The target was the chloroplast 30S ribosomal protein S16 of green plants.

Target sequence: MGMVRIRLARFGRKNLPFYRIFVADSRSPRDGKHLEVVGHYNPLPGKDGMKRIGVNSDRIKYWLSVGAQPSDTVRRLLNKAGILPAPPVPHMPKKGPNP

Starting binder sequence: EELFSEYAAANYALAYMAYKYDPEKFLKKLKEVAEEEGIDFDVEKFKKKMERVKKLLSEDDYEILSDFYEEEKEEIENDKEWLREVVRIFKENQ

Computed backbone of the complex, before any changes:
Amino acid sequence: MGMVRIRLARFGRKNLPFYRIFVADSRSPRDGKHLEVVGHYNPLPGKDGMKRIGVNSDRIKYWLSVGAQPSDTVRRLLNKAGILPAPPVPHMPKKGPNP
Amino acid sequence: EELFSEYAAANYALAYMAYKYDPEKFLKKLKEVAEEEGIDFDVEKFKKKMERVKKLLSEDDYEILSDFYEEEKEEIENDKEWLREVVRIFKENQ
């Protein structure tokens, strides 16, 4: 069993995609080295034609096959990308404000 | 009005999550940062901008960002560099 996780993070440099999906060892520092960047996410439409969710499905499937654990955010992104089934519906309502 | 650049859009979408979660706290943090930067921060115009962002967010993106915000709330709320960028983007775009 790997201690490998797949996370969404802000990658706070100008002119780069703001959100990246990356694979890291869970023992690594949060902003430390990552094993592989496997995608990106853009939450609002920019100018026309931009891909909103970009994933390297072959690499993600490999990491999943070796036991990498996606965060809840990443599971939702991968579901929208057609790689994972929808996460189970929570029994309890989400905390915090809802639209 | 026009669509945002990709950079502005990414920052505004997250700003909307923080605003929605606790508007008074978030606005206070933005005003403090704007004052430190010497930037005039129009609260009412910012509120109107957040209403526009809400209309542009799809339900899928809202759910994704809501999960992300819940996972990273403390780090996001205390990220002064990001708060400064939100104020700068707002000033440059109106």

All structures and binding outcomes here came from computation, and none from experiment.

Trial 1 changed binder Ala10 to Ile, Asn11 to Trp, Asp61 to Thr and Ile76 to Gln. Ala10 had rested on target Tyr19, Ile76 had grazed target Arg10, and Asn11 had no steady partner. Asp61 had touched target Tyr41 and Pro43, hydrogen bonding to the tyrosine and pairing with target Arg52. Predicted affinity decreased sharply. No reliable pose emerged, so crowding at position 10 and the loss of Asp61's bonds remained only possible causes.

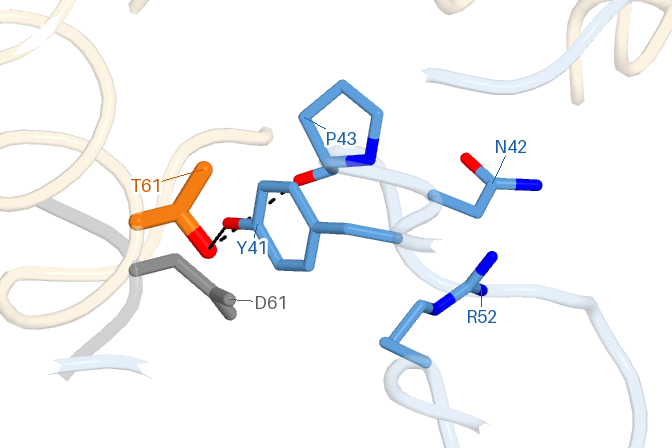
Asp61 to Thr near target Tyr41, Pro43 and Arg52, with the old side chain gray, the new one orange and target residues blue. The close-ups each come from a single predicted structure, whose polar contacts are dashed; the text counts only contacts that most of the models share.

Trial 2 mutated Leu3, which brushed target Pro45 from the binder's opening loop, to Lys. Predicted binding was about the same. The lysine lay against target Lys47, apparently trading one peripheral contact for another, and was not kept.

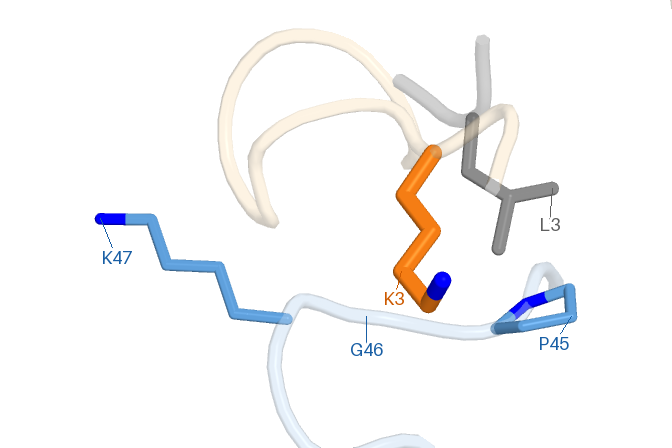
Leu3 to Lys beside target Pro45, Gly46 and Lys47.

Trial 3 changed Ala9 to Trp in the binder's first helix, where the alanine had touched target Leu44. Predicted affinity increased, making this the best design so far. The tryptophan spread across target Pro43, Leu44 and Pro45, and its broad ring probably covered this nonpolar loop better than a methyl group could. Binder Ala13 and Leu57 lost contact with the loop, while binder Leu56 gained a backbone hydrogen bond to target Gly46.

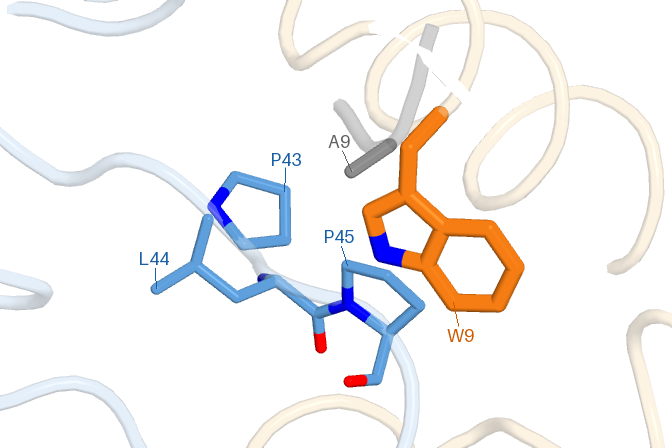
Ala9 to Trp at target Pro43, Leu44 and Pro45.

Trial 4 took that same Trp9 to Val. Predicted binding was weaker, so the tryptophan stayed. Valine reached target Leu44 and Pro45 but not Pro43, and binder Glu6 lost its hydrogen bond to target Asn42. Together with the alanine result, this suggested that size mattered here as well as hydrophobicity.

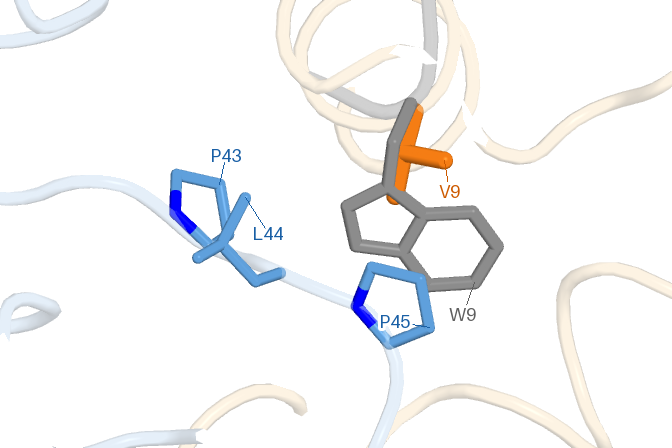
Trp9 to Val at target Pro43, Leu44 and Pro45.

Trial 5 combined Glu6 to Gln, Ser58 to Asp, Leu65 to Trp and Phe68 to Lys. Glu6 had contacted target Asn42 and Leu44, and Ser58 had hydrogen bonded to target Arg52. In the binder's fourth helix, Leu65 had sat against target Tyr19 and Tyr41, and Phe68 against target Leu8, Arg10 and Tyr19. Predicted affinity decreased greatly, and the binder could not be placed with confidence. Adding bulk and charge to this largely nonpolar patch was a plausible cause, though no mutation was isolated.

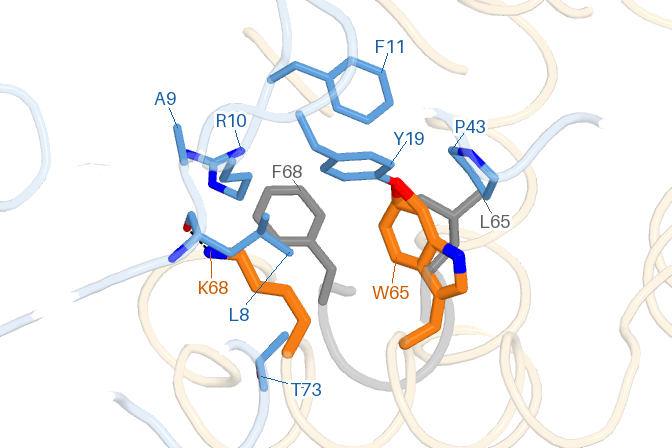
Phe68 to Lys and Leu65 to Trp near target Leu8, Arg10, Tyr19 and Pro43.

Trial 6 changed only Leu65, the partner of target Tyr19 and Tyr41, to Asn. Predicted binding was far weaker, again without a dependable pose. The shorter, polar amide was probably a poor substitute for leucine against the aromatic rings.

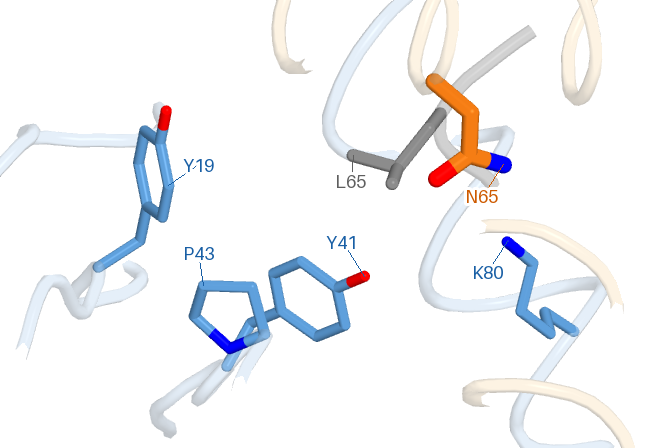
Leu65 to Asn near target Tyr19, Tyr41 and Pro43.

Trial 7 changed Glu1 to Asp, Ser5 to Asp, Asp22 to Ala and Pro23 to Gly, all at binder positions without steady target contacts. Predicted affinity increased, and the set was carried forward. The new residues made no lasting contacts either. Binder Phe4 gained a contact with target Pro45, but the contacts offered little explanation beyond that.

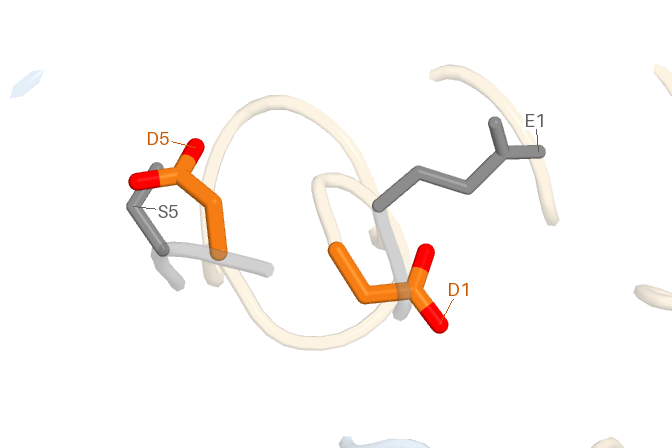
Glu1 to Asp and Ser5 to Asp, with no target residue near enough to draw.

Trial 8 shortened binder Ile76, which only skimmed target Arg10, to Val. Predicted affinity was essentially unchanged. Valine made the same marginal contact, suggesting that the extra carbon contributed little, and Ile76 was retained.

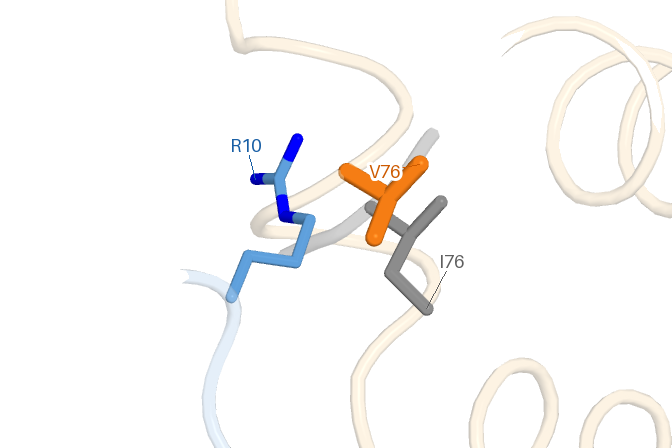
Ile76 to Val beside target Arg10.

Trial 9 brought together Glu6 to Met, Leu57 to Gly, Ile64 to Val and Glu71 to Leu. Glu6 had touched target Leu44, Leu57 had no steady partner, and Ile64 had nestled among target Tyr41, Arg76, Leu77 and Lys80. Glu71 had hydrogen bonded to target Thr73 and the backbone of Asp72 and Thr73. Predicted binding was much weaker. Met6 touched target Asn42 and Leu44, and Val64 kept the isoleucine's partners, but Leu71 merely brushed the target. Its missing hydrogen bonds were the likeliest cause, though the other mutations could have contributed.

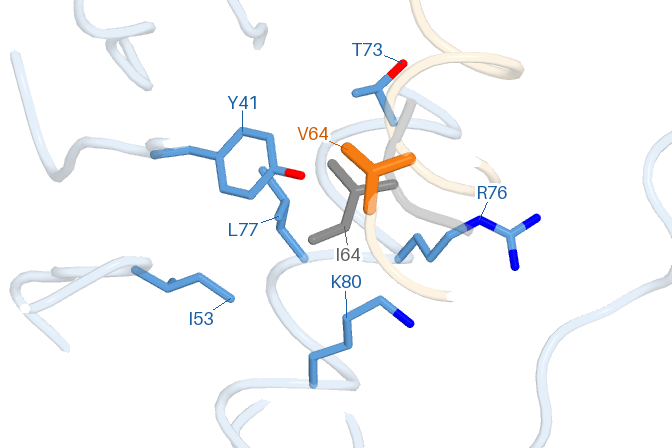
Ile64 to Val among target Tyr41, Arg76, Leu77 and Lys80.

Trial 10 changed Lys55 to Asp, Glu59 to Asp, Asp60 to Glu and Glu63 to Ala. The first two had no steady contacts, whereas Asp60 had formed a salt bridge with target Lys80, and Glu63 with target Arg76 and Lys80. Predicted binding held roughly level, and the set was not adopted. Glu60 paired with target Lys51 as well as Lys80, while Ala63 simply rested on target Arg76. The changes may have offset each other, or these charge pairs may have mattered little.

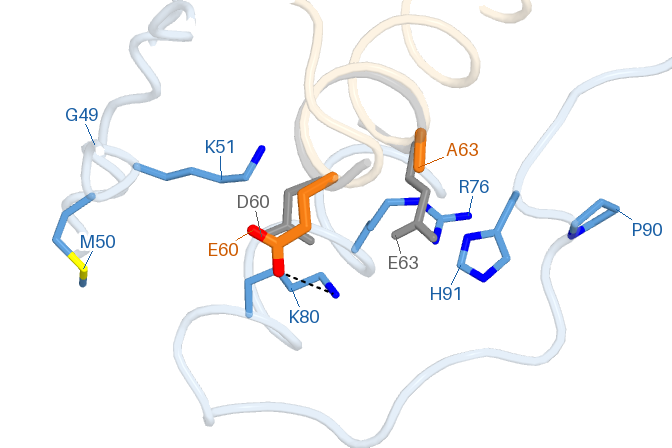
Asp60 to Glu and Glu63 to Ala near target Lys51, Arg76 and Lys80.

Trial 11 combined Asp60 to Ala, Tyr62 to Phe, Leu65 to Met and Phe68 to Val. Asp60 had paired with target Lys80, Tyr62 had no steady contact, and Leu65 and Phe68 had covered the patch around target Tyr19. Predicted affinity decreased steeply. The binder shifted, Ala60 lost the salt bridge, and Met65 exchanged target Tyr41 for Pro43. Val68 kept only target Tyr19, losing Leu8, Arg10 and a backbone hydrogen bond to Thr73. Poorer filling of the patch probably explained part of the drop.

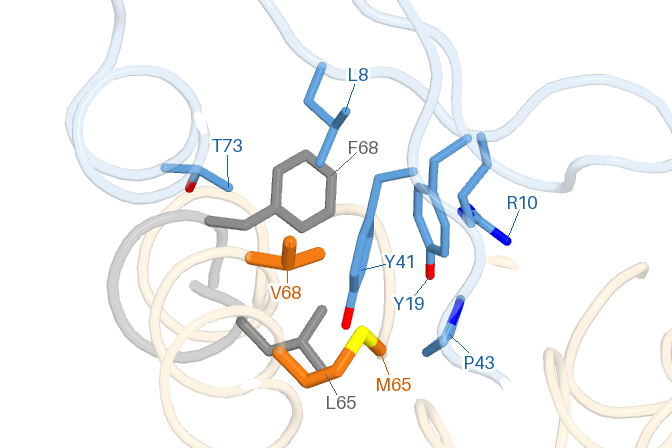
Phe68 to Val and Leu65 to Met near target Leu8, Arg10, Tyr19 and Tyr41.

Trial 12 changed Tyr21 to Lys, Asp60 to Glu and Asp61 to Val. Tyr21 had no steady partner, Asp60 had paired with target Lys80, and Asp61 had hydrogen bonded to target Tyr41 and the Leu44 backbone. Predicted binding was weaker. In a shifted pose, Glu60 touched target Lys80 without a salt bridge, and Val61 touched only target Pro43. Since Glu60 had been tolerated in trial 10, suspicion fell mainly on valine, whose side chain cannot hydrogen bond.

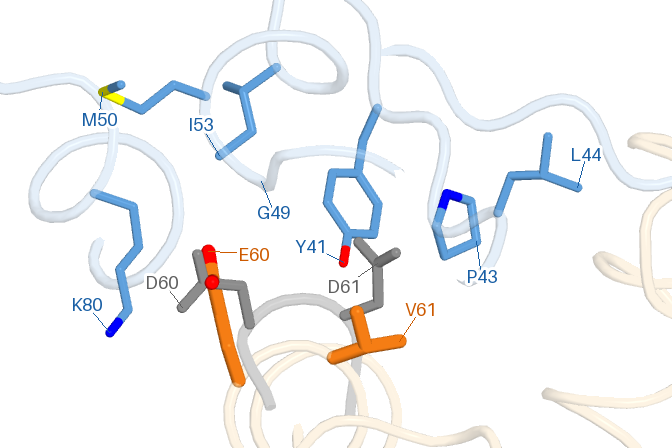
Asp61 to Val and Asp60 to Glu near target Tyr41, Pro43, Leu44 and Lys80.

Trial 13 mutated Glu63 to Met, replacing the binder residue that paired with target Arg76 and Lys80. Predicted affinity barely moved, and Glu63 stayed. Methionine lay against target Arg76 without any charge pairing, so, as with alanine, those salt bridges appeared dispensable.

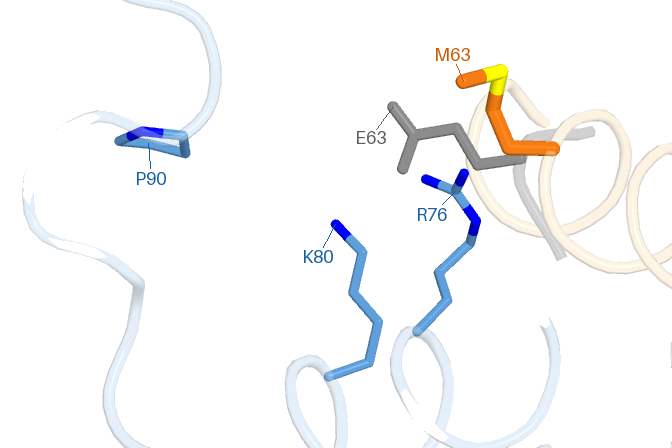
Glu63 to Met near target Arg76 and Lys80.

Trial 14 changed Lys54 to Ala, Asp67 to Thr and Glu72 to Lys. Lys54 had grazed target Asn98, Asp67 had touched target Thr73 and paired with Arg76, and Glu72 had paired with target Arg30. Predicted binding was stronger, and this became the best design so far. Ala54 touched target Gly96 and hydrogen bonded through its backbone to target Lys95. Thr67 fitted against target Asp72, Thr73 and Arg76, hydrogen bonding to the arginine. Lys72 paired with target Asp31 and bonded to the target Leu8 backbone. Binder Tyr16, Tyr19 and Lys20 also engaged the target's C-terminal tail. The broader interface probably helped, but no single mutation could be credited.

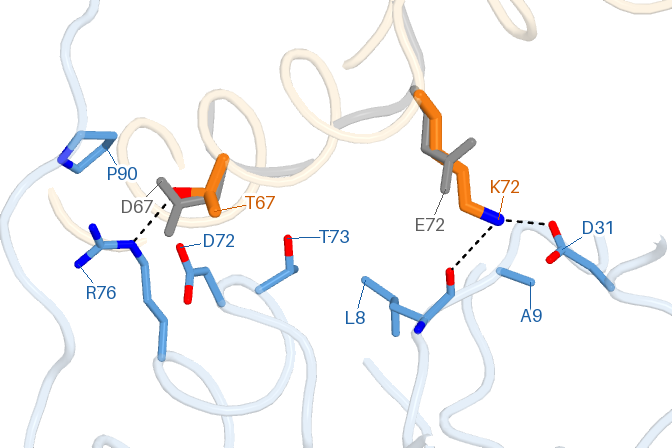
Asp67 to Thr and Glu72 to Lys near target Leu8, Asp31, Thr73 and Arg76.

Trial 15 combined Leu14 to Pro, Glu63 to Arg, Ile64 to Tyr and Glu71 to Gln. Leu14 had touched target Arg10, Glu63 target Met92, and Ile64 target Tyr41 and Leu77, while Glu71 had bonded to target Asp72 and Thr73. Predicted affinity decreased drastically, leaving no trustworthy pose. Proline could have disrupted the first helix, tyrosine could have crowded its site, or glutamine could have weakened the hydrogen bonds.

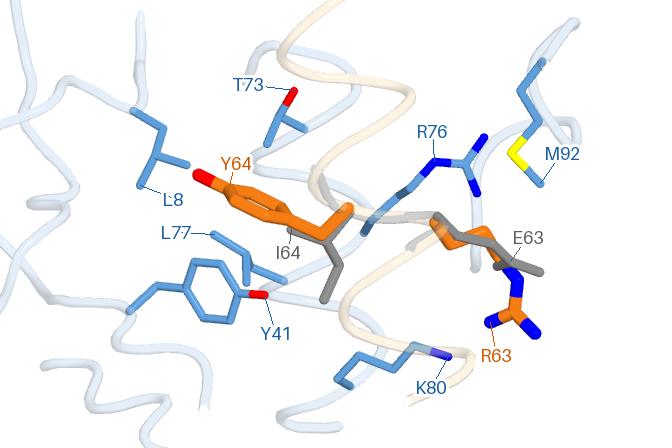
Ile64 to Tyr and Glu63 to Arg, laid onto the earlier design's pose, near target Tyr41, Leu77 and Met92.

Trial 16 changed binder Tyr21, by then resting on target Pro93, to Arg. Predicted binding stayed much the same. Arginine kept that contact, probably through its long aliphatic stem, and the mutation was not retained.

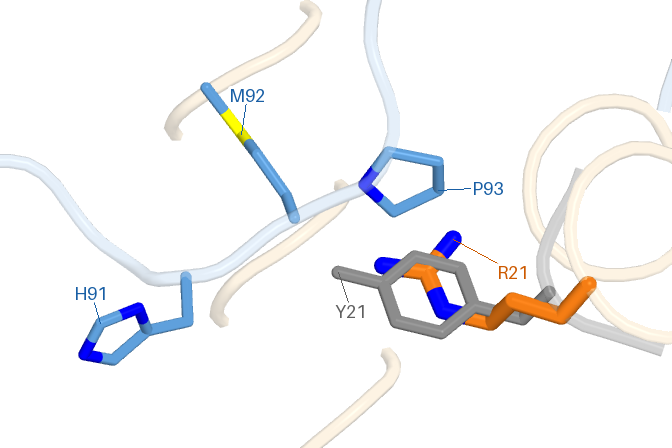
Tyr21 to Arg beside target Met92 and Pro93.

Trial 17 changed Glu71 to Gln on its own. The glutamate had hydrogen bonded to target Thr73 and the backbone of Asp72 and Thr73, at the start of a target helix. Predicted binding was far weaker, and no pose could be trusted. A carboxylate suits the exposed backbone NH groups at such a helix end, and a neutral amide probably capped them less well. That fitted the leucine variant in trial 9, and this mutation alone could have accounted for trial 15.

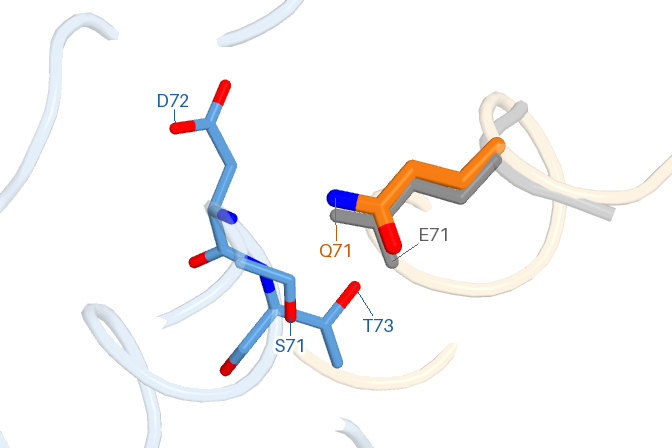
Glu71 to Gln, laid onto the earlier design's pose, near target Ser71, Asp72 and Thr73.

The best design overall came from trial 14 and carried the mutations of trials 3, 7 and 14. Its predicted binding was far stronger than that of the starting design, and its interface was modelled with confidence.

Final binder sequence: DELFDEYAWANYALAYMAYKYAGEKFLKKLKEVAEEEGIDFDVEKFKKKMERVAKLLSEDDYEILSTFYEEKKEEIENDKEWLREVVRIFKENQ

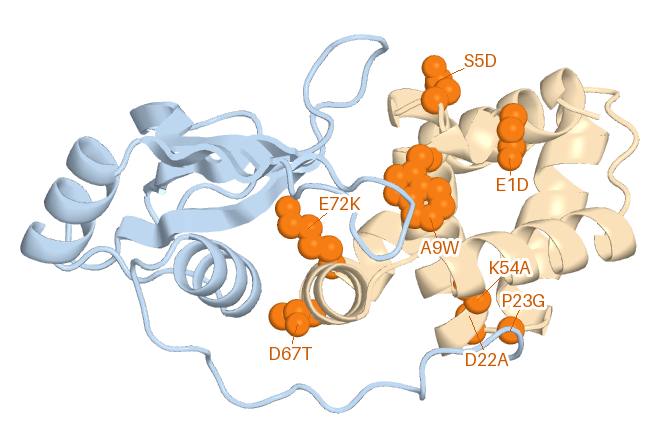
The whole final complex, with the target pale blue, the binder pale orange and the side chains that differ from the start as orange spheres.

The predictions most clearly favored a large aromatic side chain at binder position 9 over target Pro43 to Pro45, leucine at 65 against target Tyr19 and Tyr41, and glutamate at 71 capping the target helix at Asp72 and Thr73. Grouped mutations gave less direct support to Phe68 on the target Tyr19 patch, Asp61 bonding to target Tyr41, and the combination of Ala54, Thr67 and Lys72, which came with added contacts to the target's tail. Binder positions 3, 21, 63 and 76 tolerated the single mutations tried. The predictions argued against shrinking position 9, making 65 polar or neutralizing 71, and more tentatively against giving up the ring at 68 or the carboxylate at 61.